# Mutating a minibinder against an Aquifex aeolicus sugar isomerase

The target was the SIS domain of the bifunctional phosphoglucose/phosphomannose isomerase from Aquifex aeolicus.

Target sequence: IAKDLTPYKGIVFCGMGGSGIIGSFASKWLEHRSFNKPTFVVKDYTLPPFVDRDYLVFCISYSGNTEETLSNFEEAIGRGIKPLCITSNGKLMERAKEEGCEIYEVPKGFQPRYSLGFMLSKVLNLLGVDKDEL

Starting minibinder: DLEEKAKELAKKILEKYSDFVKKYGLGGKIDVEQDDDGNLAAFIYSKKSFALFLIFNPDVDEDEELTEDIPYDLIFVNLNEDDEDSVKLIGNN

A model of the two together, with the target as the first chain:
Amino acid sequence: IAKDLTPYKGIVFCGMGGSGIIGSFASKWLEHRSFNKPTFVVKDYTLPPFVDRDYLVFCISYSGNTEETLSNFEEAIGRGIKPLCITSNGKLMERAKEEGCEIYEVPKGFQPRYSLGFMLSKVLNLLGVDKDEL
Amino acid sequence: DLEEKAKELAKKILEKYSDFVKKYGLGGKIDVEQDDDGNLAAFIYSKKSFALFLIFNPDVDEDEELTEDIPYDLIFVNLNEDDEDSVKLIGNN
């Protein structure tokens, strides 16, 4: 279930507002576990030029309609990158399906405060967090 | 600075949940981030599969001190559970 991070030069988290915080916390989580590849949080319409197929790219948008994140998604697609999409609905989900990208669906019908937790949970699981019984 | 004040506030709030924090080994490092709307979030995690996500919504006045009276949500993330069960609200103000 976790992604094999070995082939990647680094990780890029695309997300605005609370979704950008998820990227920041995921980056700190990796740092605390001695992950030694660079991580970047993109909070802009422009996906940095250095990002290529050797980067693992997350597109994080609860609604799926965040313009900046959709712009990053389309730029990634144009570069031959298939982002991992963390979302509950919207254009991001639709476009990710059309492009054959992996979609990690966040539960709907909860108050917004839960959505950050759900998105963080999806991201951390993909990054290889060990699970323990209580 | 704001980061240090937010960490101290998070510690004070977590004292109210000390049994829970001990149960899940959540007394570790606290990281703080601010979003574009000015909301503060603290991330507290164990080395295992548990984390706390404390969301502050400070008053609009930048000169006001951060206090325990600030509205907050305390969200528990359990990575051993799937989907809807991985996140629980365990406290708020």
């Amino acid at each position: 279930i976790a992604k094999d991070l070995t082939p990647y030069k680094g990780i890029v988290f695309c997300g605005m507002g609370g979704s950008g915080i998820i990227g920041s916390f995921a980056s700190k989580w990796l740092e605390h576990r001695s992950f030694n590849k660079p991580t970047f949080v993109v909070k802009d319409y422009t996906l940095p030029p250095f990002v290529d197929r050797d980067y693992l790219v997350f597109c994080i948008s609860y609604s799926g309609n965040t313009e900046e994140t959709l712009s990053n998604f389309e730029e990634a697609i144009g570069r031959g990158i298939k982002p991992l999409c963390i979302t509950s609905n919207g254009k991001l989900m639709e476009r990710a399906k059309e492009e054959g990208c992996e979609i990690y669906e966040v539960p709907k019908g909860f108050q917004p405060r839960y959505s950050l937790g759900f998105m963080l949970s999806k991201v951390l699981n993909l990054l290889g967090v060990d699970k323990d019984e209580l | 600075d704001l980061e240090e004040k937010a960490k101290e506030l998070a510690k004070k709030i977590l004292e109210k949940y000390s049994d829970f924090v001990k149960k899940y080994g959540l007394g570790g490092k606290i990281d703080v981030e601010q979003d574009d709307d000015g909301n503060l979030a603290a991330f507290i995690y164990s080395k295992k599969s548990f984390a706390l996500f404390l969301i502050f919504n400070p008053d609009v006045d930048e000169d006001e001190e951060l206090t325990e009276d600030i509205p907050y949500d305390l969200i528990f993330v359990n990575l051993n559970e799937d989907d809807e069960d991985s996140v629980k609200l365990i406290g708020n103000n």

All structures and effects on binding described here were computed predictions, not measurements.

Trial 1. Against the starting design, Lys29→Tyr, Phe50→Pro and Leu52→Phe were predicted to make a better binder. On strand 3, Leu52 had lacked a steady partner, whereas the larger Phe52 reached the target's Leu120 and Leu124. Tyr29 lay against target His32 as the lysine had, and the loop mutation at position 50 gave up contact with target Leu134. Covering the two helical leucines may have outweighed that loss, though no mutation was tested alone. This variant became the parent.

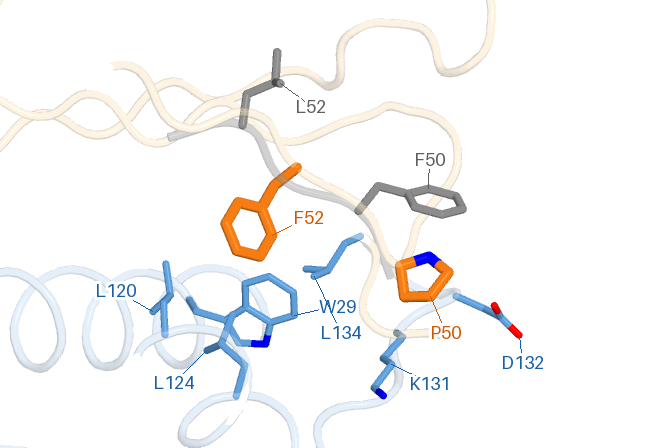
Phe50→Pro and Leu52→Phe, with old side chains in gray, new ones in orange, and target residues including Leu120, Leu124 and Leu134 in blue. In every panel, a dashed line is a polar contact in that particular model; the text counts only contacts that most of the models share.

Trial 2. The variant with Tyr29→His, Ala41→Trp, Ser49→Val and Leu54→Phe seemingly had lower predicted affinity than the parent. Trp41, on strand 2, touched the target's Ile21 and Leu116 as well as Phe25, and His29 gained a hydrogen bond to target His32. However, binder Glu33 lost target Ile21, and binder Phe43 lost target Trp29. The added bulk may have displaced neighbors that already fitted. The parent was kept.

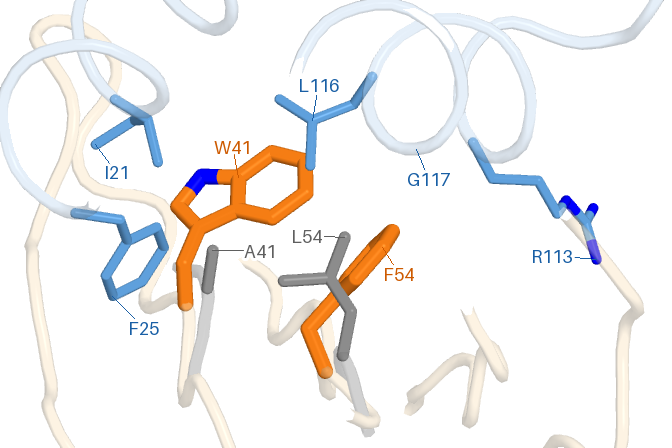
Ala41→Trp and Leu54→Phe beside target Ile21, Phe25 and Leu116.

Trial 3. Ala6→Met, Glu33→Lys, Asn39→Asp and Asn57→Leu were modeled together, and they appeared to enhance binding. On strand 1, Lys33 rested on the target's Ile21, Ser24 and Phe25 just as the glutamate had, but without its salt bridge to target Lys28. Asp39 only grazed target Ile21, and Met6 and Leu57 had no lasting contacts. Farther away, binder Pro50 met target Leu134, and binder Leu79 gained a backbone hydrogen bond to target Lys131. The local contacts did not explain the gain. All four mutations were carried forward.

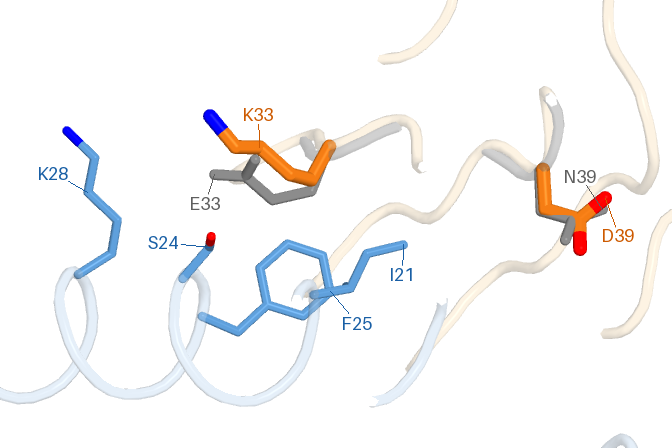
Glu33→Lys and Asn39→Asp with target Ile21, Ser24, Phe25 and Lys28.

Trial 4. As for the loop mutations Lys47→Asp, Lys48→Glu and Asn80→Asp, predicted binding was essentially unaffected. The backbone hydrogen bond from position 47 moved from the target's Arg33 to its Lys131, which also formed a salt bridge with binder Glu48. Asp80 lost the hold that the asparagine had on that same lysine. These exchanges may have canceled out, and none was retained.

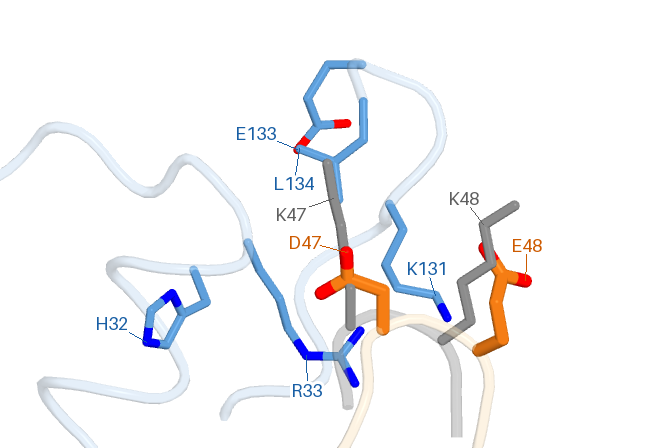
Lys47→Asp and Lys48→Glu with target Arg33, Lys131 and Glu133.

Trial 5. With Tyr29→Ser, Ile75→Gln and Asn78→Tyr, the computed affinity fell. Ser29 hydrogen-bonded to target His32 but lost the tyrosine's packing there. On strand 4, Gln75 similarly traded packing against target Arg113 for a hydrogen bond to its backbone and contact with target Tyr114, while Tyr78 reached target Lys131 and Leu134. Polar groups must shed water to pair up, so the new bonds may not have repaid the lost packing. The parent stayed.

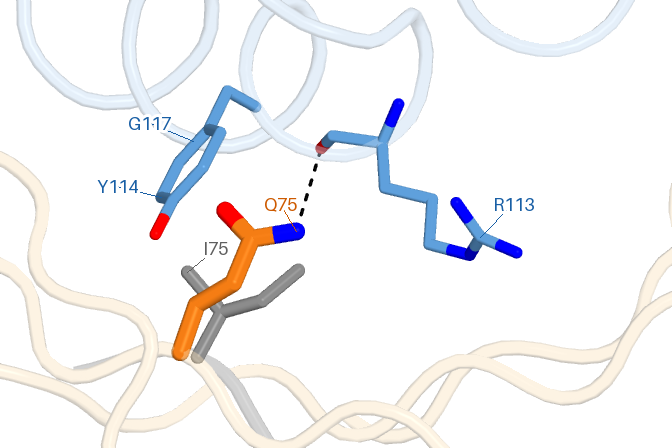
Ile75→Gln near target Arg113, Tyr114 and Gly117.

Trial 6. Against the parent, Tyr29→Asn, Lys33→Trp, Pro50→Leu and Asn78→Trp were predicted to give a poorer binder. Trp33 added target Lys28 to its partners, and Leu50 added target Val129. Yet Asn29 scarcely reached target His32, Trp78 found no steady partner, and the binder's Asp31 and Ala41 both lost target Phe25. Crowding around that phenylalanine or poorer coverage of the histidine could have been responsible. The mutations were dropped.

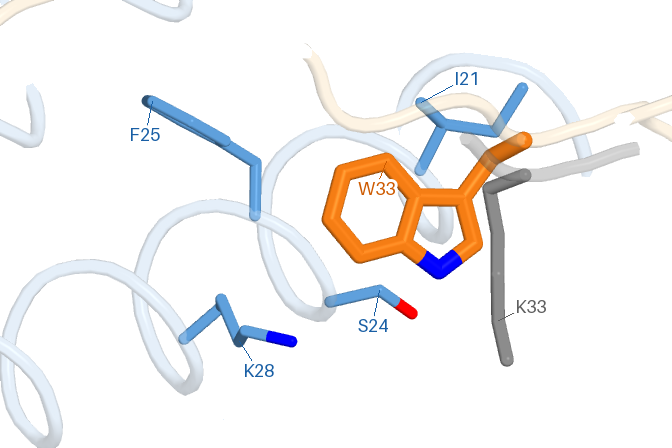
Lys33→Trp alongside target Ile21, Ser24, Phe25 and Lys28.

Trial 7. The variant carrying Asp35→Leu, Leu54→Met and Asn78→Val seemed to have lower modeled affinity than the parent. On strand 3, Leu54 had sat against the target's Phe25, Leu116 and Leu120, and the methionine kept only the first two. Leu35 held target Ile21 but lost target Gly17, while the binder's Asp73 and Ile75 no longer leaned on target Arg113. Branched leucine may have suited position 54 better than either flexible methionine or the earlier phenylalanine, although neither was isolated. The parent was retained.

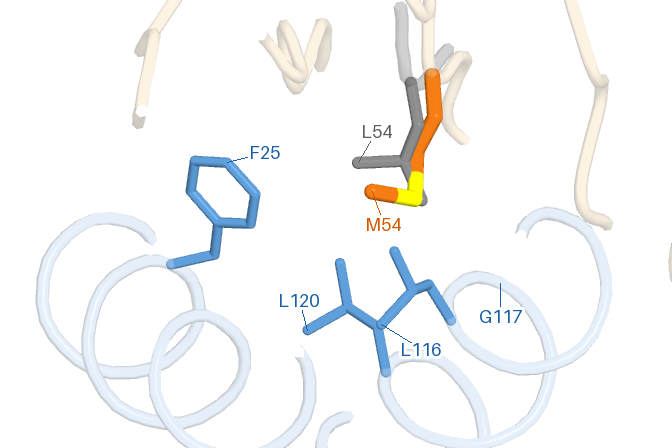
Leu54→Met with target Phe25, Leu116 and Leu120.

Trial 8. This model combined Tyr29→Gln, Leu79→Gln and Val87→Arg, which appeared to impair predicted binding. On strand 5, Val87 had nestled against the target's Tyr114, Gly117 and Phe118, but the arginine touched only Phe118. Loop residue 79 exchanged its contacts with target Ser121, Val129 and Lys131 for a hydrogen bond to target Asn125. Gln29 still packed against target His32 and added a hydrogen bond, so lost nonpolar packing at positions 79 and 87 seemed the likelier cause. Nothing was carried forward.

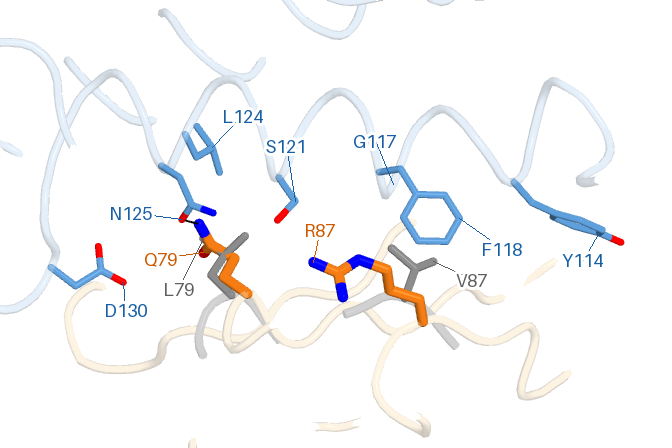
Leu79→Gln and Val87→Arg with target Tyr114, Gly117, Phe118, Ser121 and Asn125.

Trial 9. In the case of Gly27→Asp, Lys47→Asp and Ala51→Gly, all in loops, predicted binding improved. Lys47 had held target Arg33 through a backbone hydrogen bond, whereas Asp47 formed a salt bridge with it. Positions 27 and 51 had no stable target contact before or after, but binder Phe43 gained target Ile21, and binder Tyr45 and Phe53 gained target Phe25. Charge pairing or a resettling of the strands may have helped. Asp47 could not take sole credit, having brought no gain with different companions in trial 4. This variant became the parent.

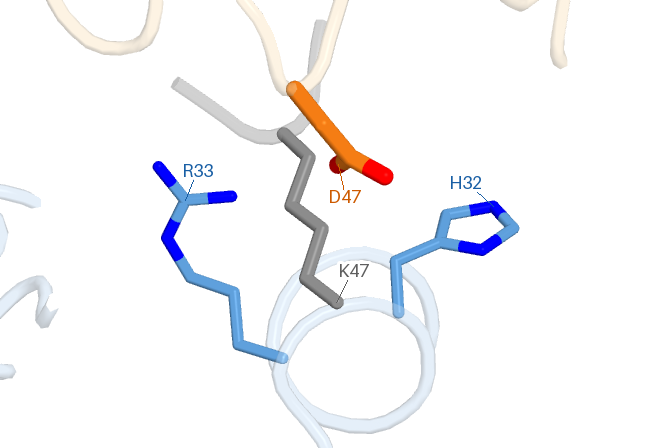
Lys47→Asp beside target His32 and Arg33.

Trial 10. With Lys33→Phe, Ile75→Leu and Leu89→Asn, the expected affinity stayed about where it was. Phe33 kept the lysine's partners and added target Lys28, Leu75 remained at the fringe of the interface, and Asn89 settled against target Tyr114. The salt bridge from binder Asp47 to target Arg33 disappeared, suggesting that it was either compensated for or of modest value. The parent was kept.

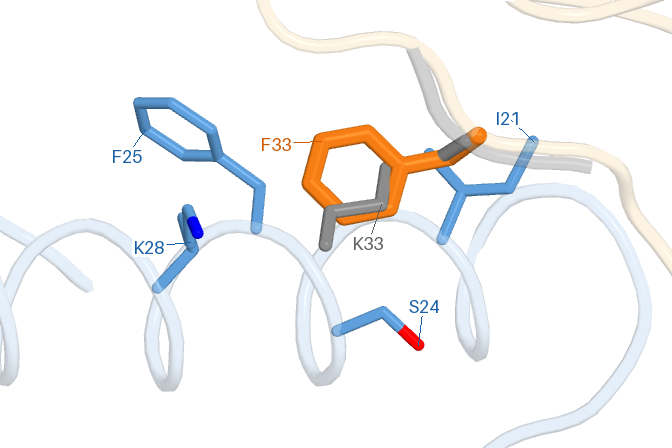
Lys33→Phe with target Ile21, Ser24, Phe25 and Lys28.

Trial 11. Against the parent, Asp31→Gln, Asp36→Gln and Asp39→Gln were predicted to leave binding much the same. On strand 1, Gln31 lay against target Phe25 and Lys28 as the aspartate had. Gln36 gained a hydrogen bond to the backbone of target Gly17, and Gln39 still only brushed target Ile21. These three negative charges therefore seemed dispensable as a group. The variant was not adopted.

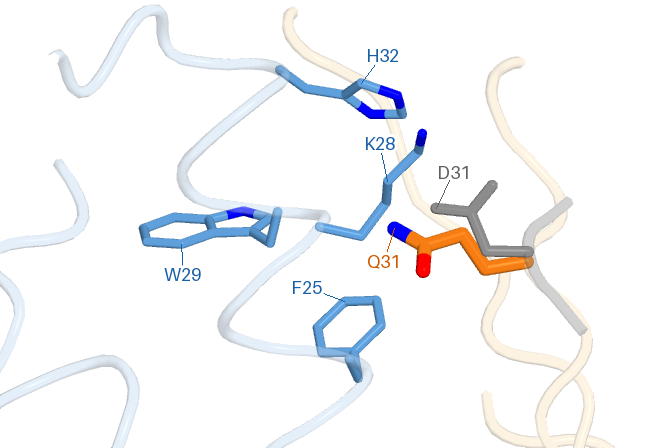
Asp31→Gln near target Phe25, Lys28, Trp29 and His32.

Trial 12. The variant with Asp35→Tyr, Phe53→Tyr and Val77→Tyr seemingly had about the same computed affinity as the parent. Tyr53, on strand 3, hydrogen-bonded to the target's Gly117 and Ser121 and kept its Leu120 and Leu124, but left its Phe25 and Trp29. Tyr77, on strand 4, bonded to the backbone of target Tyr114 and lost target Leu120. Polar gains may have roughly balanced packing losses, and the parent remained.

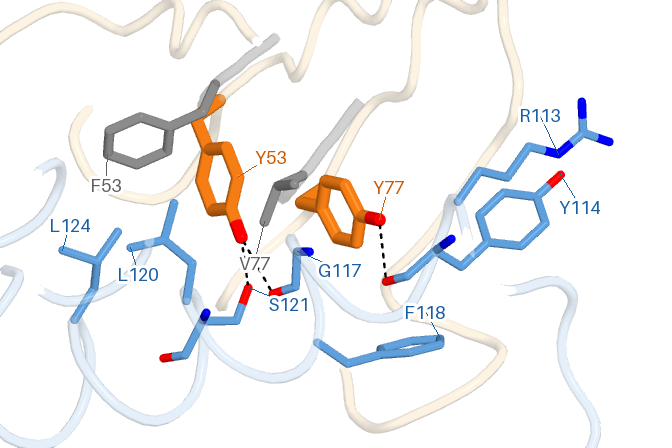
Phe53→Tyr and Val77→Tyr with target Tyr114, Gly117, Leu120, Ser121 and Leu124.

Trial 13. Modeled together, Asp35→Gln, Tyr45→Met, Val87→Glu and Asn92→Lys appeared to impair binding severely. On strand 2, Met45 still touched the target's Phe25, Trp29 and His32 but lacked the tyrosine's hydrogen bond to the histidine. Glu87 bonded to the target backbone but lost the valine's packing against target Tyr114 and Gly117. The binder's Asp31 and Lys33 also came away from target Phe25. As in trial 8, a charge at position 87 may have been costly beside aromatic rings, though the blame could not be apportioned. The mutations were discarded.

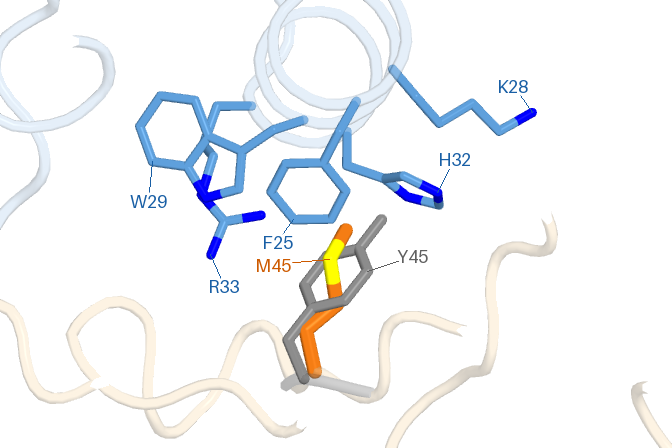
Tyr45→Met beside target Phe25, Trp29 and His32.

Trial 14. As for Lys5→Glu, Tyr29→Ile, Glu84→Asp and Ser86→Gly, predicted binding was largely unaffected. Ile29 preserved the packing against target His32, hinting that a nonpolar side chain could stand in for the ring. In its loop, Asp84 kept target Pro107, exchanged target Phe110 for Phe118, and formed a salt bridge with target Lys122. Glu5 and Gly86 had no steady partners. The parent stayed.

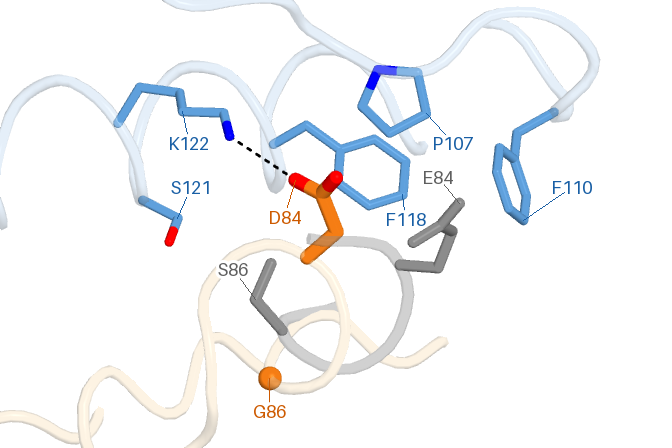
Glu84→Asp and Ser86→Gly with target Pro107, Phe110, Phe118 and Lys122.

Trial 15. With Gln34→Leu, Phe53→Trp and Leu79→Met, the modeled affinity fell. Trp53 reached no partners beyond those of the phenylalanine, and Met79 shifted from the target's Val129 to its Asn125. Meanwhile, binder Lys33, Asp35 and Val77 lost target Ile21, Gly17 and Leu120, respectively. The larger ring may have propped the surfaces apart, although it was not tested alone. The parent was retained.

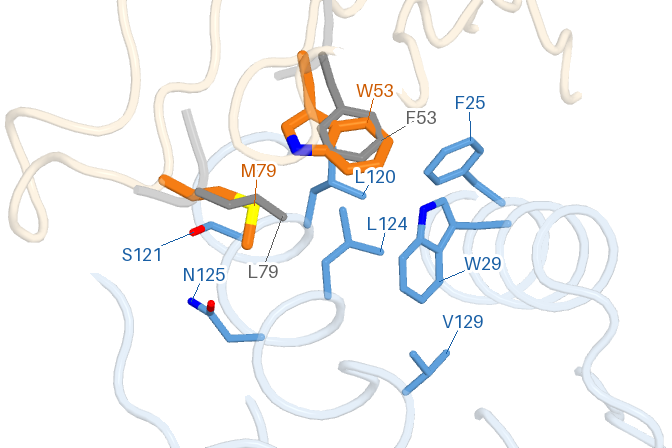
Phe53→Trp and Leu79→Met with target Phe25, Trp29, Leu120, Leu124, Asn125 and Val129.

The best design was the variant from trial 9, which also carried the mutations of trials 1 and 3. It was predicted to bind far better than the starting design, with a confidently modeled interface.

Final minibinder: DLEEKMKELAKKILEKYSDFVKKYGLDGYIDVKQDDDGDLAAFIYSDKSPGFFLIFLPDVDEDEELTEDIPYDLIFVNLNEDDEDSVKLIGNN

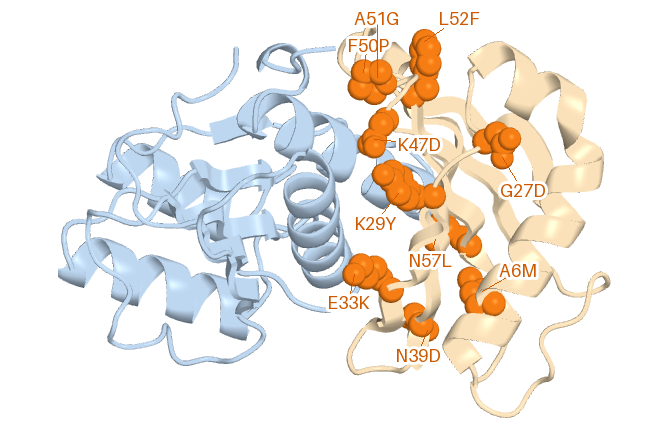
The final complex, with the target in pale blue, the binder in pale orange, and side chains that differ from the start as orange spheres.

The predictions favored a binder whose strands covered the target's nonpolar helical surface. Aromatic Phe43, Tyr45 and Phe53 together spanned target Ile21, Phe25, Trp29, Leu120 and Leu124, with Tyr45 also hydrogen-bonding to target His32. Branched aliphatic residues completed the surface: Ile55 and Leu57 on target Leu116, Val77 on target Gly117 and Leu120, Leu79 on target Leu124 and Val129, and Val87 on target Tyr114 and Phe118. Binder position 29 suited tyrosine or isoleucine. Acidic Asp47, Asp73 and Asp83 paired with target Arg33, Arg113 and Lys122, though the first pair could be lost without net predicted cost.

The predictions disfavored variants with a charge at binder position 87, smaller polar residues at 29, tryptophan at 33, 41 or 53, or replacements for Tyr45, Leu54, Asn78 or Leu79. Because mutations always came in groups, these preferences remained inferences. Overall, the models favored preserving snug packing over trading it for extra bulk or hydrogen bonds.